The target was a glutaredoxin family protein from a Deltaproteobacteria bacterium: MMHAAPVLLYTRTGCPYCAAMRAELAARGVAVREVNLTEHPEAVAELLKVTRGRRIVPVVVGGGRIEIAPEGGSSF

The starting antibody Fv, numbered sequentially along each chain, was: VH: QVHLVQSGAEVKEPGSSVTVSCKASGGTLSSHPVSWVRQAPGQGLEWMGGILPILGTATSAQRFQGRVTFTADESTTTVYMDLSSLRSDDTAVYYCAREFLEDDEEKKTLTSVGFDSWGQGTLVTVSS VL: EIVMTQSPATLSLSSGERATLSCRASRSIRKKLAWYQQKPGQAPRLLIYDASKRMTGFSARFAGSGSGTEFTLTISSLQSEDSAIYYCQQDYQLNALTFGQGTKVEIK

All structures and changes in binding described here were computed, not measured.

## Round 1: VL Asn95Tyr

Asn95, in CDR-L3, hydrogen-bonded to the backbone of target Ala5 and rested against Val7. Tyrosine here was disfavored by the calculation. The ring traded those contacts for target Val30, and neighboring VL Gln93 lost its hydrogen bond to the target Arg28 backbone, suggesting that the bulk disturbed the loop.

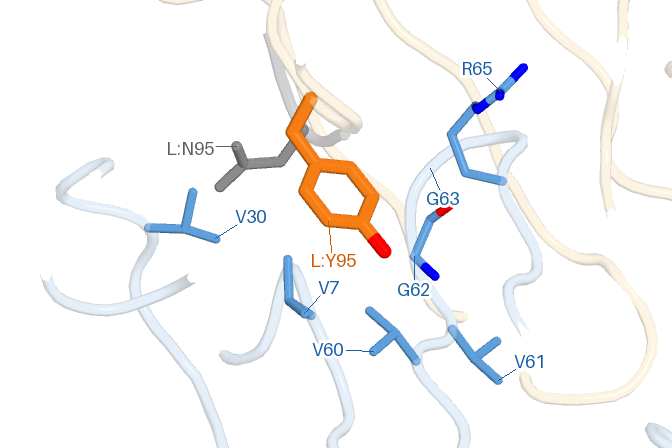
VL Asn95Tyr is shown with the old side chain in gray, the new in orange, and target residues including Val7 and Val30 in blue. Throughout, dashed lines are the polar contacts of just the one model drawn; some don't hold up in repeat predictions, and the text doesn't count them.

## Round 2: VL Tyr92Gly

Tyr92 lay against Arg28, on a target helix, and hydrogen-bonded to it through its own backbone. With glycine, predicted binding was weaker. The hydrogen bond survived but the side-chain contact vanished, so the ring probably supplied useful support.

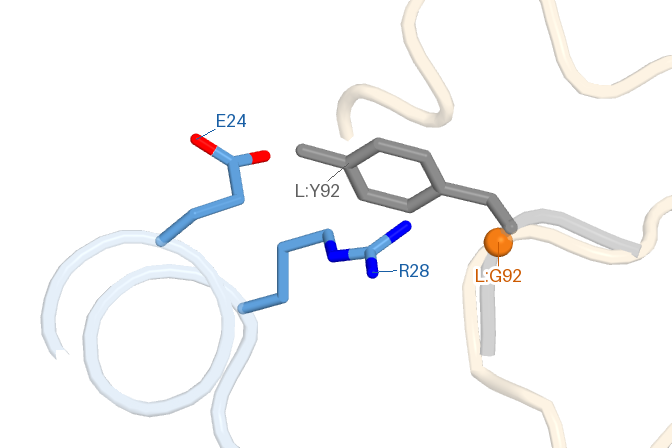
VL Tyr92Gly is shown with target Glu24 and Arg28.

## Round 3: VL Tyr92Gln

The same tyrosine beside target Arg28 next became glutamine. This variant was a poorer predicted binder than the starting design, still the current lead. Only the backbone hydrogen bond remained at this position; a flexible polar chain apparently could not replace the ring.

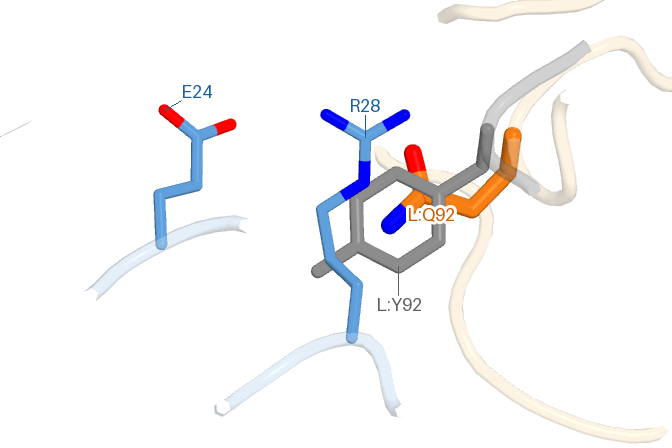
VL Tyr92Gln appears beside target Glu24 and Arg28.

## Round 4: VL Lys32Tyr

Lys32, in CDR-L1, held its positive charge close to target Arg28. The swap to tyrosine was predicted to boost binding and was carried forward. Tyr32 lay against Arg28 and hydrogen-bonded to it, while VL Arg30 gained a salt bridge to target Glu71. Replacing repulsion with a complementary contact likely explained the gain.

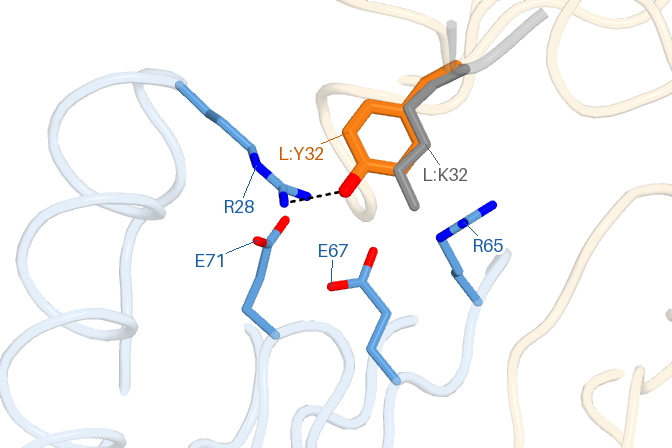
VL Lys32Tyr is shown with target Arg28, Arg65, Glu67 and Glu71.

## Round 5: VL Arg27Met

Arg27, also in CDR-L1, hydrogen-bonded to the backbone of target Ala27. Methionine was predicted to be neutral and was not kept. It made no lasting target contact, which suggested that the hydrogen bond had been worth little.

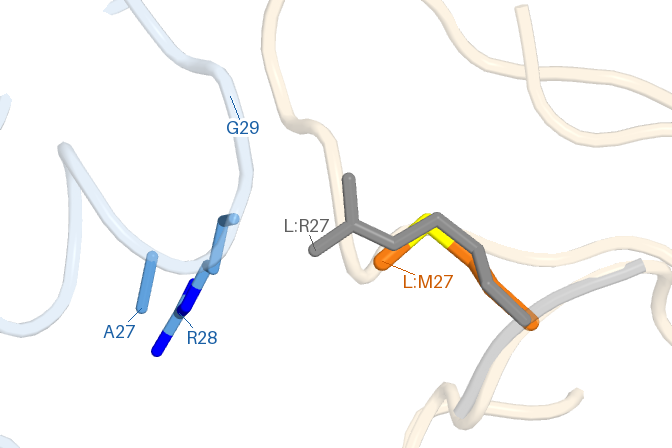
VL Arg27Met appears with target Ala27, Arg28 and Gly29.

## Round 6: VL Leu94Pro

Leu94, in CDR-L3, touched target strand residues Val7, Val60, Arg65 and Glu67. The calculation favored proline, and this variant became the current lead. Pro94 kept only Val7 of those partners but added a backbone-to-backbone hydrogen bond with target Gly64. Its ring may have held the loop in a shape suited to that pairing.

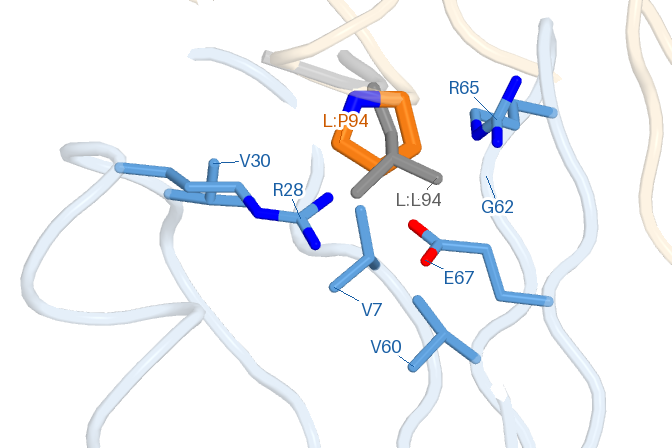
VL Leu94Pro is shown among target Val7, Val60, Arg65 and Glu67.

## Round 7: VL Arg27Lys

In the current lead, Arg27 hydrogen-bonded to the backbones of target Ala27 and Arg28 and leaned on the latter. Lysine left predicted binding about the same, so arginine stayed. The lysine found no steady partner, again implying that these contacts were dispensable.

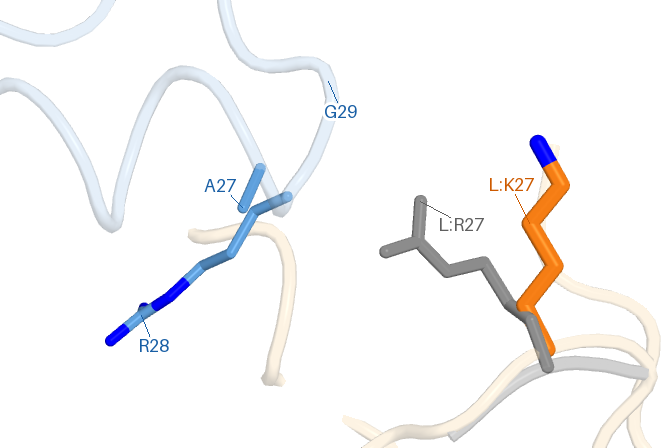
VL Arg27Lys appears with target Ala27, Arg28 and Gly29.

## Round 8: VH Gly50Tyr

Gly50, in CDR-H2, only grazed target Gly63. Installing tyrosine was predicted to diminish binding. The ring reached target Gly62 and Gly63, but VH Leu52 lost contact with target Val50, and VH Ser31 lost a hydrogen bond to target Arg52. The added bulk perhaps pushed better contacts apart.

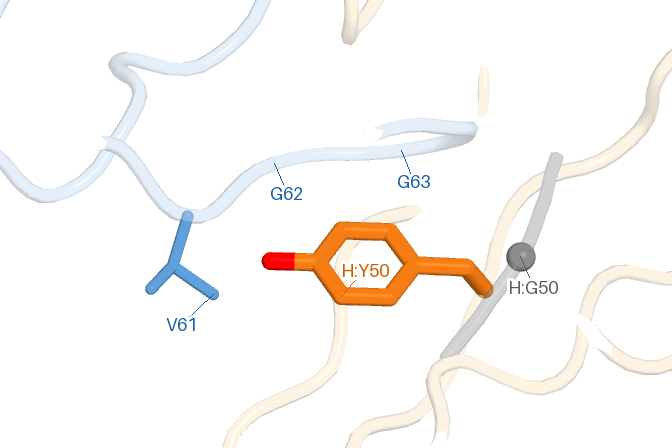
VH Gly50Tyr is shown beside target Val61, Gly62 and Gly63.

## Round 9: VH Leu110Trp

Leu110, in CDR-H3, touched target Arg52 and Ile68 and paired with the Ile68 backbone. Tryptophan was neither favored nor disfavored by the calculation, and leucine was retained. The larger ring added target Val50 and Thr51, but the backbone pairing disappeared, as did the salt bridge from VH Asp103 to target Arg54. Gains and losses plausibly cancelled.

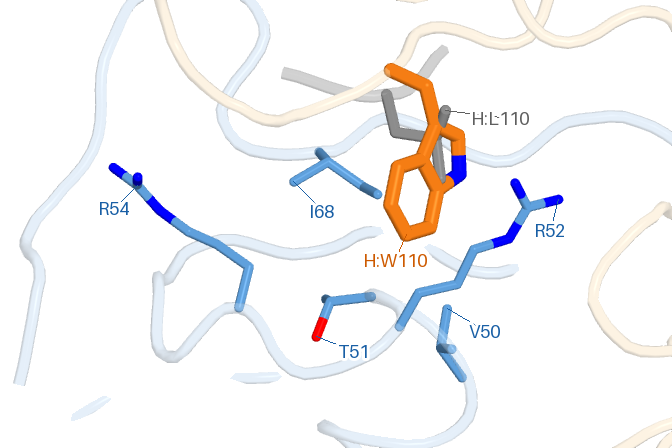
VH Leu110Trp appears among target Val50, Thr51, Arg52 and Ile68.

## Round 10: VL Tyr92Met

Tyr92, which now shared target Arg28 with VL Tyr32, was swapped for methionine. Predicted binding was much weaker. Met92 preserved both the backbone hydrogen bond and the side-chain contact, yet VL Tyr32 lost its hold on target Arg28 and Arg65. Merely touching Arg28 therefore seemed insufficient; the ring at 92 may also have organized its neighbors.

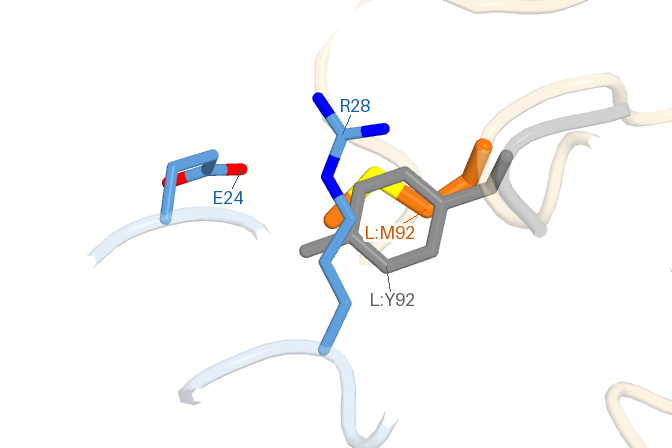
VL Tyr92Met is shown with target Glu24 and Arg28.

## Round 11: VL Pro94Phe

Pro94 touched target Val7 and paired with the Gly64 backbone. Phenylalanine was strongly disfavored by the calculation. It reached target Leu25, Arg28, Val60, Arg65 and Glu67 but gave up proline's contacts. As with leucine, broader side-chain contact seemed to matter less here than backbone geometry.

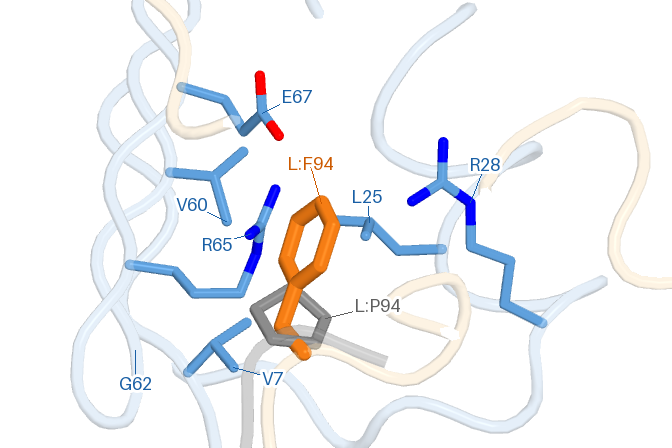
VL Pro94Phe appears among target Val7, Leu25, Arg28, Val60 and Arg65.

## Round 12: VH Glu99Ala

Glu99, in CDR-H3, had formed a salt bridge with target Arg65 at the start, but in the current lead it only touched Gly64. Alanine was predicted to be beneficial and was adopted. Ala99 made no steady target contact, while VH Pro33, Gln65 and Leu110 gained contacts with target Gly64, His3 and Arg54, respectively. Removing a carboxylate with no charged target partner may have lowered the cost of shedding water and let the surfaces settle.

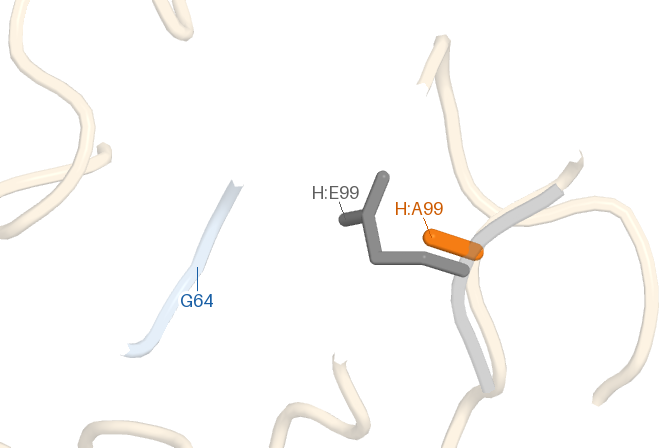
VH Glu99Ala is shown with target Gly64.

## Round 13: VH Thr111Ile

Thr111, in CDR-H3, rested against target Glu67. With isoleucine, predicted binding was essentially unchanged, and the current lead stood. Ile111 kept Glu67 and also reached target Pro70, so either beta-branched residue appeared to fit, with little reward for extra nonpolar surface.

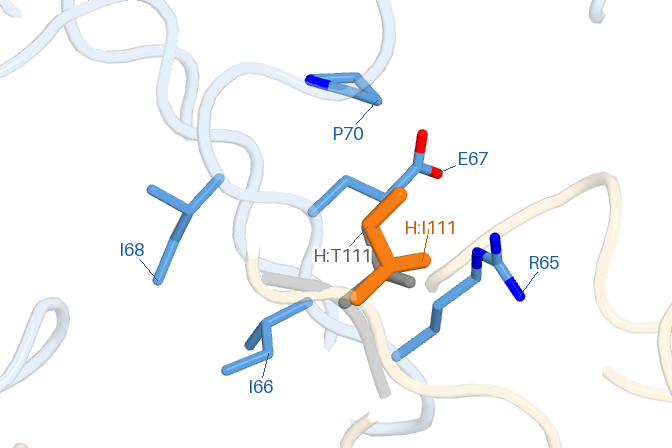
VH Thr111Ile appears beside target Glu67 and Pro70.

## Round 14: VL Asp91Trp

Asp91, in CDR-L3, lay against target Arg65 and formed a salt bridge with it. The tryptophan variant was a far poorer predicted binder. Trp91 still touched Arg65 and hydrogen-bonded to it through its own backbone, but the salt bridge was gone, and VL Pro94 lost its backbone pairing with target Gly64 and Arg65. Lost charge and added bulk probably both contributed.

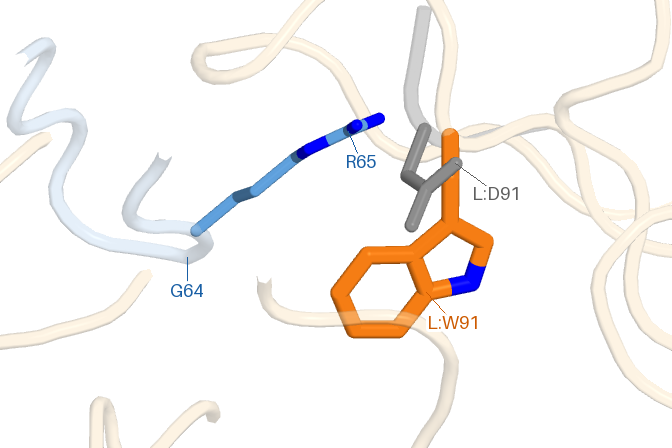
VL Asp91Trp is shown with target Gly64 and Arg65.

## Round 15: VL Tyr32Lys

Tyr32 hydrogen-bonded to target Arg28 and touched both Arg28 and Arg65. Restoring the original lysine was predicted to be deleterious. Positive charge again sat near Arg28, and the salt bridge from VL Arg30 to target Glu71 disappeared, supporting the interpretation of round 4.

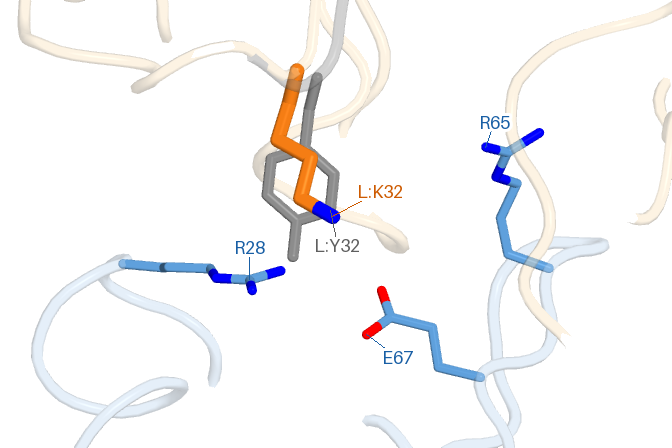
VL Tyr32Lys appears with target Arg28, Arg65 and Glu67.

## Round 16: VL Leu97Asp

Leu97, in CDR-L3, sat against target Gly64. Aspartate gave weaker predicted binding and was not kept. It only brushed target Arg65 and formed no salt bridge, so the swap likely exchanged a useful nonpolar contact for an unpaired charge.

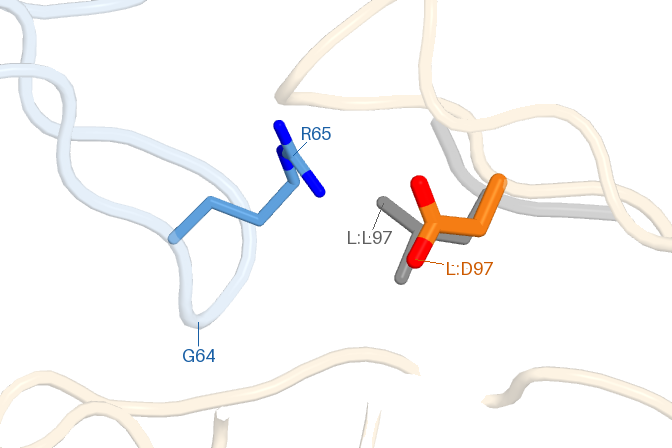
VL Leu97Asp is shown beside target Gly64 and Arg65.

## What the predictions favored

The best design carried VL Lys32Tyr, VL Leu94Pro and VH Glu99Ala, and was a far better predicted binder than the start: VH: QVHLVQSGAEVKEPGSSVTVSCKASGGTLSSHPVSWVRQAPGQGLEWMGGILPILGTATSAQRFQGRVTFTADESTTTVYMDLSSLRSDDTAVYYCARAFLEDDEEKKTLTSVGFDSWGQGTLVTVSS VL: EIVMTQSPATLSLSSGERATLSCRASRSIRKYLAWYQQKPGQAPRLLIYDASKRMTGFSARFAGSGSGTEFTLTISSLQSEDSAIYYCQQDYQPNALTFGQGTKVEIK

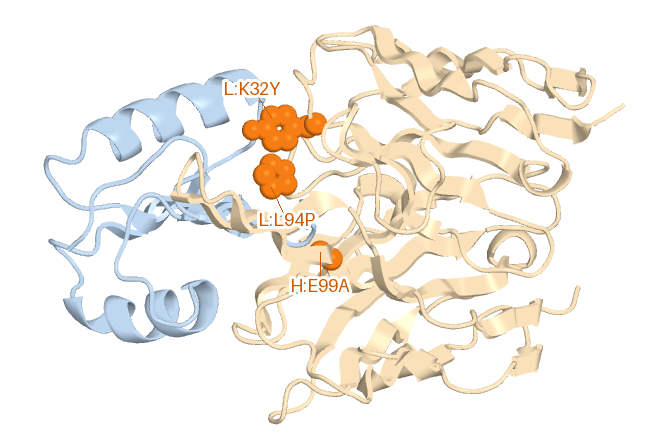
The final complex is shown with the target in pale blue, the binder in pale orange, and side chains that differ from the start as orange spheres.

The predictions favored a binder that accommodated target Arg28 and Arg65. Arg28 was best served by tyrosines at VL 32 and 92, and Arg65 by aspartate at VL 91. Around target Val7 and the Gly62 to Gly64 loop, the preferred residues were proline at VL 94, asparagine at VL 95, leucine at VL 97, and small, uncharged residues at VH 50 and 99.

VH Leu52, Ile54 and Leu55 covered target Val50, and VH Leu110 and Ser112 paired with the target backbone at Ile68 and Ile66, although of these only Leu110 was varied. VL 27, VH 110 and VH 111 tolerated the swaps tried without predicted gain.

The calculation disfavored lysine at VL 32, acids lacking a salt-bridge partner near target Gly64, loss of the ring at VL 92, and bulky aromatics at VL 91, 94 and 95 or VH 50. Overall, it appeared to reward matched charge and backbone fit more than added contact surface.